# A minibinder against a Spirochaetota metallo-beta-lactamase domain

A loop proline, the first of two in a row, sat where both helices of a 63-residue minibinder met their target, a metallo-beta-lactamase domain-containing protein from unclassified Spirochaetota. All structures and effects on binding described here came from computational prediction, not from laboratory tests.

Target sequence: MKFYSYYSVTNFSNCYLLGGQAGREALLIDPGIFDENLLGLIEGNGWYARHVLLTHSHLAHVNGLRTLRKVYDLQVHALDPAALEFPAEALEETDALDLCGFPIRVLATPGHSNDSACFHIGRMLFTGDTLSAGGIGETSSGYERALLLSSINSKLLDLPGGVFVFPGHGPPSTLEVEKRFNPYLADPSPRQ

Starting binder: MSEEYEREMRELDRELTEDWMEAAARHGGVFAYERKPPEFLAFLARQERLIERNFERYLRSRR

The predicted pose of the binder on its target:
Amino acid sequence: MKFYSYYSVTNFSNCYLLGGQAGREALLIDPGIFDENLLGLIEGNGWYARHVLLTHSHLAHVNGLRTLRKVYDLQVHALDPAALEFPAEALEETDALDLCGFPIRVLATPGHSNDSACFHIGRMLFTGDTLSAGGIGETSSGYERALLLSSINSKLLDLPGGVFVFPGHGPPSTLEVEKRFNPYLADPSPRQ
Amino acid sequence: MSEEYEREMRELDRELTEDWMEAAARHGGVFAYERKPPEFLAFLARQERLIERNFERYLRSRR
């Protein structure tokens, strides 16, 4: 497996690229940008971008998809396809999704948005805007914040602490660091 | 949370984001993870220290 993150200073967001060392198909997560650098990275590995996973439909995470669809015949996967301007396959929460030979666990994590998902792939957790290094996603109400914390506590915190957290914005971290030191998670008041 | 603590959380977010932007700029925005280079592990250790420092400040501010 080859795994890349691509950060664009223009969008201040992370795109993730996964492909097999022998495989020809690639999986993208949250392609908020698609430029010559990302194209060069895909083509330089001898890959064809076949699948896109979206953690949610906010513009910073999907903005490159329009151009991507002009270059590659690919399938887009999202929890709520109706929120997108183009066709997508509806995801369900499952332990058994397989794309490009990657076993993918799909976790519904509403709160930041109703269509928010996390993807657990091997030792990697792609959290979109649900969980970030030292923080959590923005919410517009106390209800949505409580929903977000419930999603994280019930879906993410039982995962192994050695799992790497790859957010939609900012640097990577580990789930152990977030469990121990993220104030929104480590403070027992929000969990009780 | 207090207004002071919310300001501190925004400052942590800014500091982590700037560190990430500087690291990304050294590599043209691309990280390759299949080798787990020593720079990536050192970067993670720095991020852990910043998050832990902020949590200690948070605990003190709750008193």

That proline was target Pro171. To one side, a short binder strand paired with the target strand running from Phe3 to Tyr7. To the other, the binder helices reached target Phe181, Pro183 and Tyr184. A script chose the mutations, and each variant was compared with the running best, initially the starting binder.

## 1. A32K/F40M

Binder Ala32, on the strand, packed against target Tyr4, and Phe40, in the second helix, against target Pro172. The variant underperformed in silico and was not carried forward. It had no reliable pose, leaving open whether the long, charged lysine or the loss of a ring against proline was responsible.

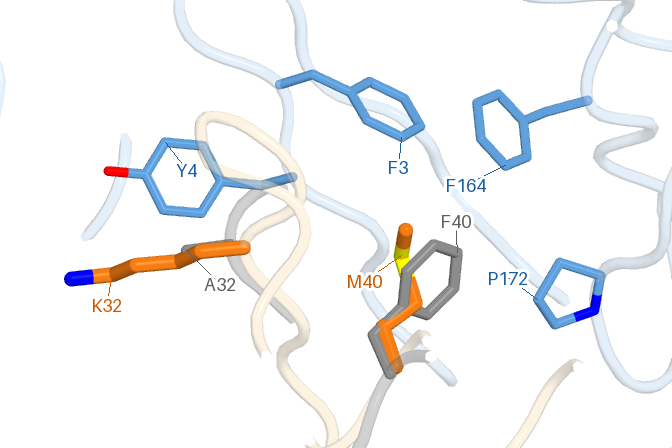
A32K/F40M near target Phe3, Tyr4, Phe164 and Pro172, with old side chains gray, new ones orange and target residues blue. Here and below, any dashes link polar atoms that lie close in one sampled model; the text counts only contacts that most of the models share.

## 2. Y5E/G28I

In the first helix, binder Tyr5 rested on target Pro183, while the loop residue Gly28 only grazed target Tyr6. The calculation disfavored the pair and could not place the binder with confidence. Glutamate may have been a poor cover for proline, or isoleucine may have strained a loop that relied on glycine's flexibility.

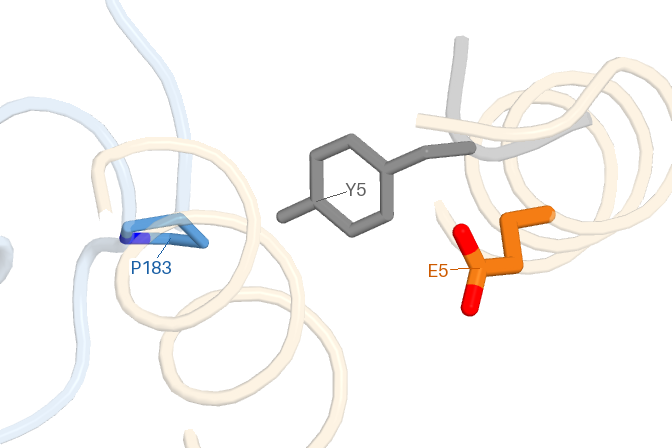
Y5E beside target Pro183, with the variant overlaid on the earlier design's pose.

## 3. A32E/E48Y

These mutations replaced binder Ala32, next to target Tyr4, and Glu48, which lay against target Val177 from the second helix. This variant underperformed the starting binder in silico, with no dependable binding pose. Crowding by the tyrosine ring was one possibility, but the two changes could not be separated.

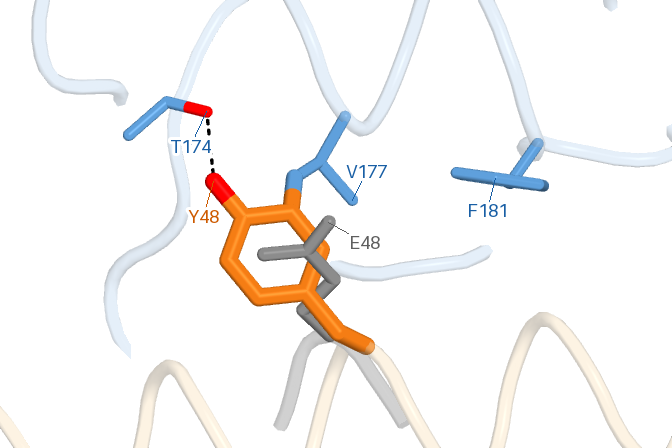
E48Y with target Thr174, Val177 and Phe181.

## 4. Y5F/F55Y

One hydroxyl was removed and another added. Binder Tyr5 had touched target Pro183, and Phe55, in the second helix, had packed on target Phe181, Pro183 and Ala186. The variant outperformed the start by a wide margin in silico and became the running best.

Phe5 now reached target Tyr184 as well as Pro183, while Tyr55 kept its predecessor's partners. A less polar ring may have settled better on this proline and tyrosine surface, although the gain belonged to both mutations jointly.

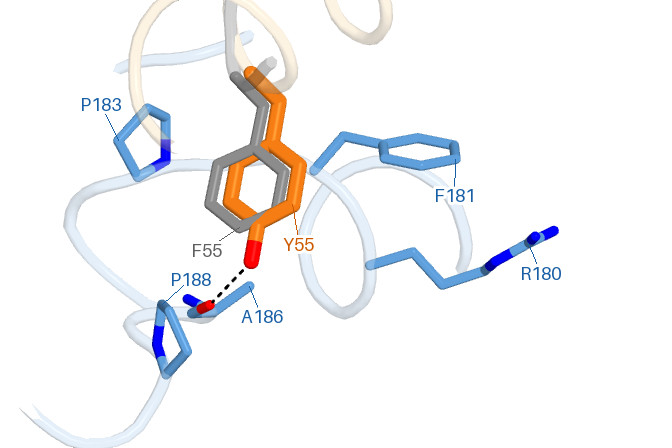
F55Y among target Arg180, Phe181, Pro183, Ala186 and Pro188.

## 5. A32Y/F43W

Larger side chains replaced binder Ala32, against target Tyr4, and Phe43, against target Pro171 from the second helix. The calculation strongly disfavored the result.

Tyr32 added contact with target Lys2 and Trp43 with target Pro172, but binder Leu44 lost its packing on Pro172. The extra bulk may have displaced a neighbor that already fitted well, so new contacts did not mean a better design.

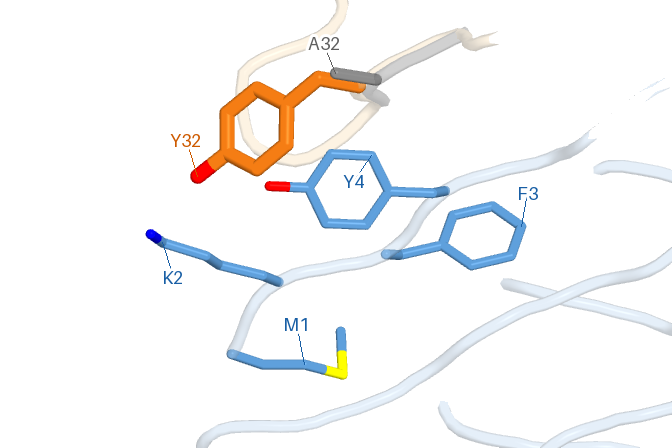
A32Y alongside target Met1, Lys2, Phe3 and Tyr4.

## 6. W20M/F31I

Binder Trp20, in the first helix, packed on target Tyr7, Asn14 and Gly170 through Pro172, and hydrogen-bonded to Asn14 and the Gly170 backbone. Binder Phe31 paired through its backbone with target Ser5. The variant underperformed in silico.

Ile31 preserved the strand pairing, but Met20 lost the hydrogen bonds and the packing on Asn14 and Pro172. Elsewhere, binder Tyr33 gained target Pro172 and binder Met9 left target Pro183. Removal of the broad indole and its donor NH seemed the likelier cause.

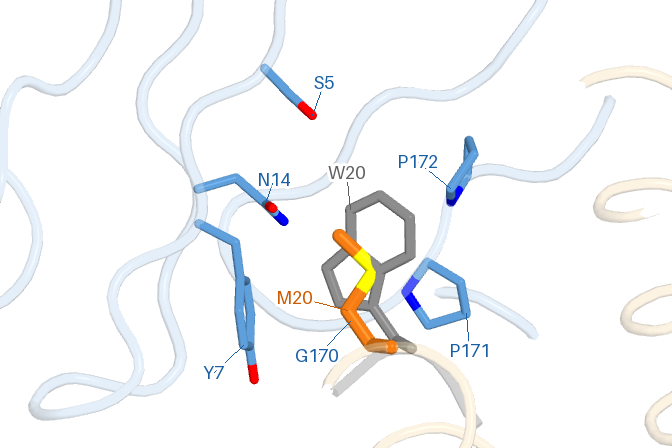
W20M with target Ser5, Tyr7, Asn14, Gly170, Pro171 and Pro172.

## 7. Y33Q/L44Q

Binder Tyr33, just past the strand, packed on target Phe3, Tyr4, Ser5 and Phe166, bonding to Phe3 backbone to backbone and also to Ser5. Leu44, in the second helix, touched target Phe164, Pro172 and Ser173. With glutamine at both positions, the design was heavily disfavored by the calculation, and no trustworthy pose emerged. Polar amides probably suited this largely hydrophobic patch poorly.

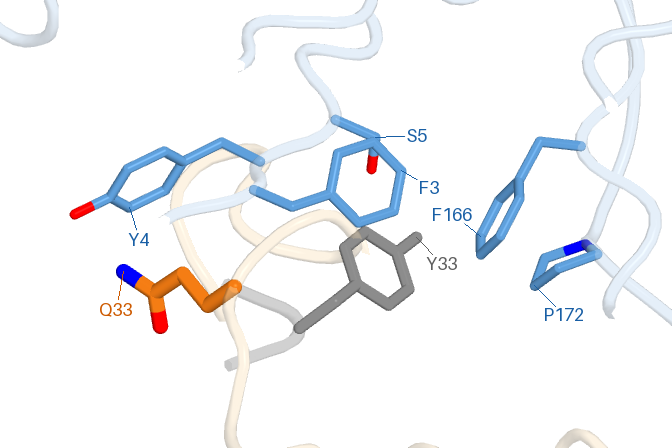
Y33Q near target Phe3, Tyr4, Ser5, Phe166 and Pro172, with the variant overlaid on the earlier design's pose.

## 8. E6N/F31Y

Binder Glu6, in the first helix, brushed target Arg145 and Tyr184, and Phe31 made its backbone pairing with target Ser5. In silico, the variant underperformed badly, and its placement was uncertain. The earlier contacts did not explain so large a drop from such modest changes.

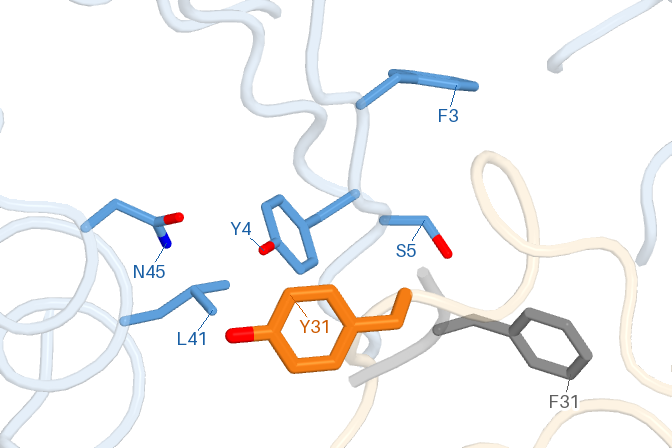
F31Y near target Phe3, Tyr4, Ser5, Leu41 and Asn45, with the variant overlaid on the earlier design's pose.

## 9. T17R/A24N

Both positions lay in the first helix, where binder Thr17 had no consistent target partner and Ala24 packed on target Tyr7. The calculation favored this variant, which became the running best and kept Y5F/F55Y.

Arg17 reached target His169, while Asn24 stayed against Tyr7. Arginine's length plausibly bridged a gap that threonine could not, though neither mutation was tried alone.

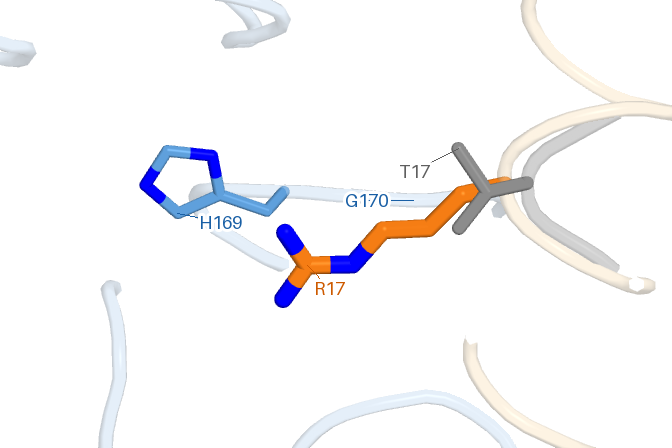
T17R beside target His169 and Gly170.

## 10. M9Q/Y33F

Binder Met9, in the first helix, lay on target Pro183 and Tyr184, and Tyr33 sat in the target's Phe3 and Phe166 patch, hydrogen-bonded to Ser5. The variant tied with the running best in silico and was not adopted.

Gln9 kept Tyr184 but traded Pro183 for a hydrogen bond to the target Gly134 backbone. Phe33 retained the packing and the backbone bond to Phe3 while losing the Ser5 bond, suggesting that the ring mattered more than its hydroxyl.

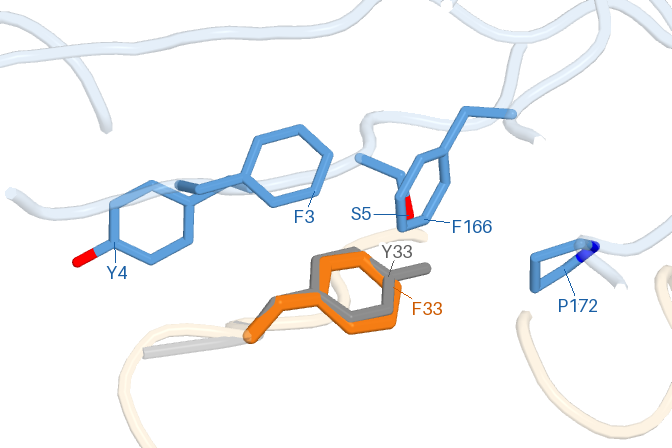
Y33F with target Phe3, Tyr4, Ser5, Phe166 and Pro172.

## 11. A32E/Y33F

Binder Ala32 touched target Tyr4, and neighboring Tyr33 touched target Phe3 through Ser5 and Phe166. The calculation had no clear preference, so the running best stood.

Glu32 still packed on Tyr4, and Phe33 again gave up only the Ser5 bond. This tolerance of glutamate cast suspicion on E48Y in variant 3, although the surrounding sequence had since changed.

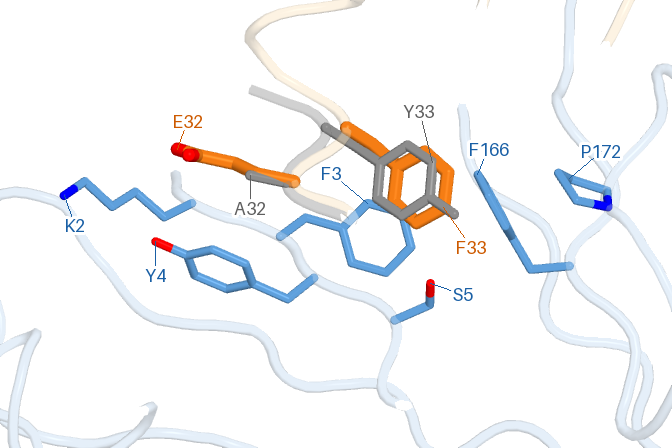
A32E/Y33F with target Lys2, Phe3, Tyr4, Ser5, Phe166 and Pro172.

## 12. E48W/E52L

Two glutamates in the binder's second helix were replaced: Glu48, against target Val177, and Glu52, against target Phe181. The variant underperformed sharply in silico and yielded no convincing pose.

Hydrophobic partners evidently did not guarantee that hydrophobic replacements would help. Together with variant 3, this hinted that position 48 had little room for a large ring, though both variants carried a second mutation.

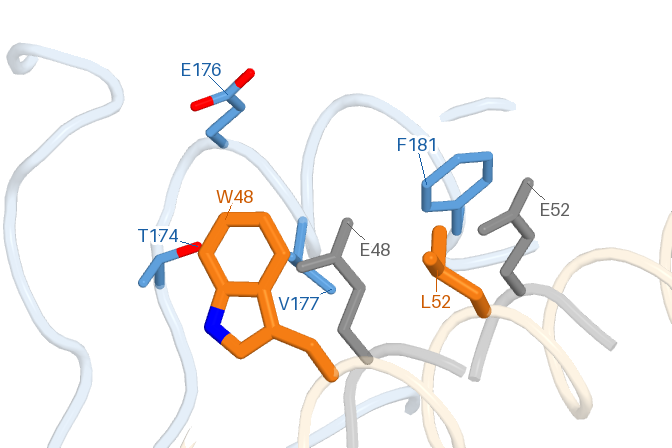
E48W/E52L near target Thr174, Glu176, Val177 and Phe181, with the variant overlaid on the earlier design's pose.

## 13. R26K/Y33F

Binder Arg26, late in the first helix, made no lasting target contact, whereas Tyr33 lay against the target strand and Phe166. The variant came out about level in silico and was set aside. Lys26 kept the positive charge and likewise found no partner, and Phe33 held the same packing without the bond to target Ser5.

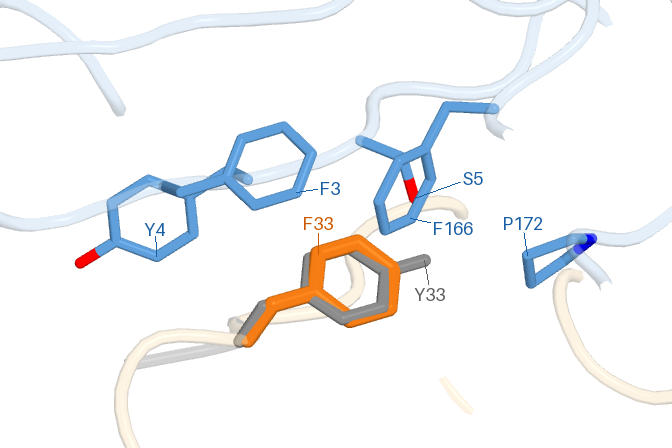
Y33F among target Phe3, Tyr4, Ser5, Phe166 and Pro172.

## 14. E4Q/Y33F

Binder Glu4, early in the first helix and without a steady target partner, was changed along with Tyr33, the hydrogen-bond partner of target Ser5. The calculation neither favored nor disfavored the pair. Gln4 remained out of steady contact, which probably made its lost charge unimportant, and Phe33 behaved as before.

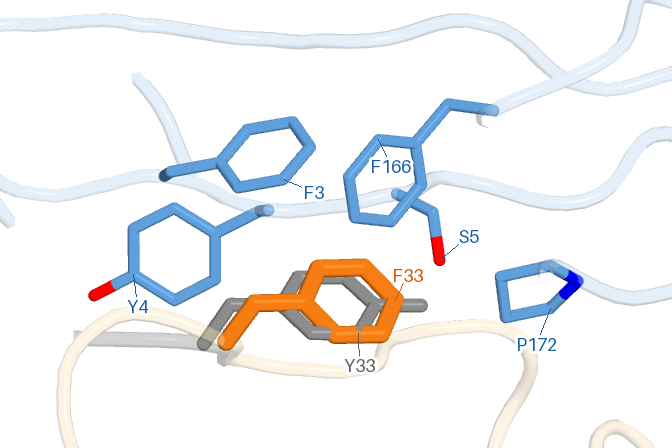
Y33F next to target Phe3, Tyr4, Ser5, Phe166 and Pro172.

## 15. M9Q/M21R

Polar residues replaced two methionines of the binder's first helix: Met9, on target Pro183 and Tyr184, and Met21, on target Tyr7 and Phe12. Performance in silico was essentially unchanged, and the running best stayed.

Gln9 held only Tyr184, this time without the Gly134 bond, and Arg21 held only Tyr7. The lost packing on Pro183 and Phe12 apparently counted for little.

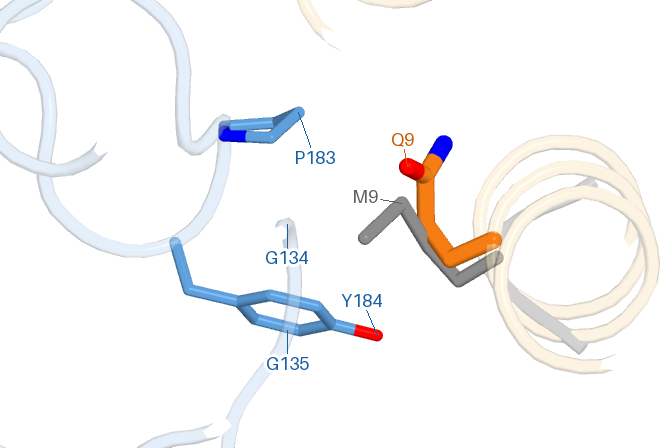
M9Q with target Gly134, Gly135, Pro183 and Tyr184.

## 16. M21R/Y33F

Binder Met21 had packed on target Tyr7 and Phe12, and Tyr33 on the target strand and Phe166. The calculation rated the variant on a par with the running best, which was retained. Here Arg21 touched both rings, its long aliphatic stem perhaps standing in for methionine, while Phe33 lacked only the bond to target Ser5.

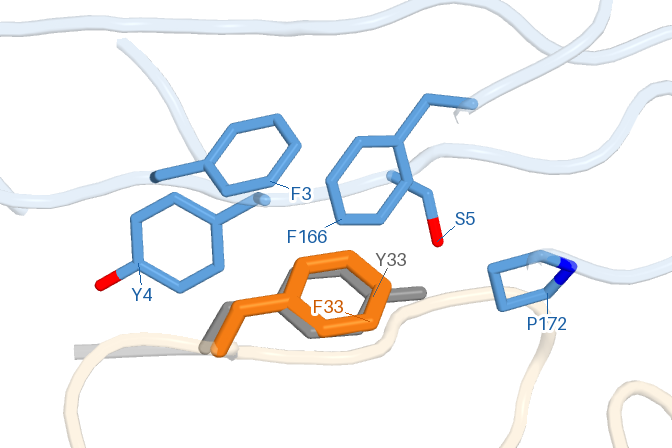
Y33F against target Phe3, Tyr4, Ser5, Phe166 and Pro172.

## 17. F43V/L59F

In the second helix, binder Phe43 packed on target Pro171 and Leu59 on target Pro188. This combination was disfavored by the calculation.

Val43 barely reached target Pro171 and Pro172, while Phe59 stayed on Pro188. Binder Phe40 gained target Phe164, and Leu44 and Gln47 gained target Ser173. However, binder Tyr55 and Tyr58 left target Pro183, and Tyr55 lost a hydrogen bond to the target Ala186 backbone. Shrinking one side chain and enlarging another may have tilted the helix.

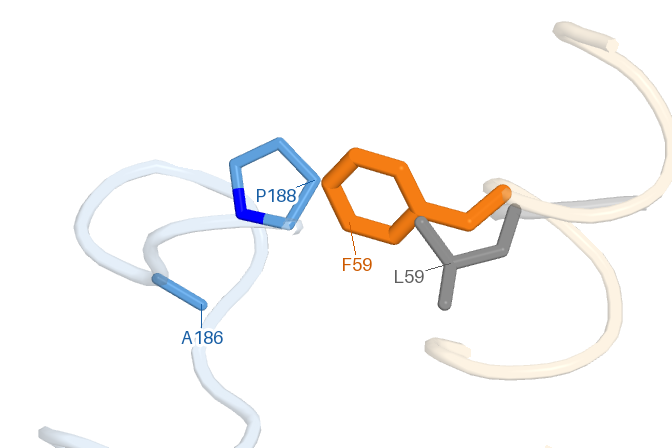
L59F beside target Ala186 and Pro188.

## The best design and what the target wants

The overall best was variant 9, carrying Y5F/T17R/A24N/F55Y. It far outperformed the start in silico and had a confidently predicted interface.

Final binder: MSEEFEREMRELDRELREDWMEANARHGGVFAYERKPPEFLAFLARQERLIERNYERYLRSRR

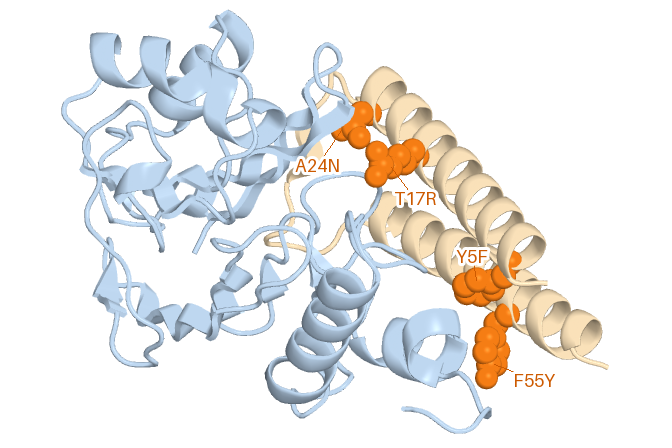
The whole final complex, with the target pale blue, the binder pale orange and side chains that differ from the start as orange spheres.

The predictions favored covering the target's prolines with rings and other nonpolar side chains. Binder Trp20, Phe40, Phe43 and Leu44 surrounded target Pro171 and Pro172, with Trp20 also supplying hydrogen bonds. Binder Phe5 and Tyr55 flanked target Pro183, and Tyr55 bonded to the Ala186 backbone. Long Arg17, introduced with Asn24, reached target His169. The modelled salt bridge from binder Arg62 to target Asp187 was never varied.

Along the target strand, the favored designs kept backbone pairing through binder Gly29, Phe31 and Tyr33. Either tyrosine or phenylalanine served at binder position 33, and positions 9 and 21 accepted long polar side chains.

With the caveat that mutations always came in pairs, the predictions argued against replacing binder Trp20 with methionine, placing glutamine at both 33 and 44, enlarging or shrinking Phe43, and putting a large aromatic residue at 48.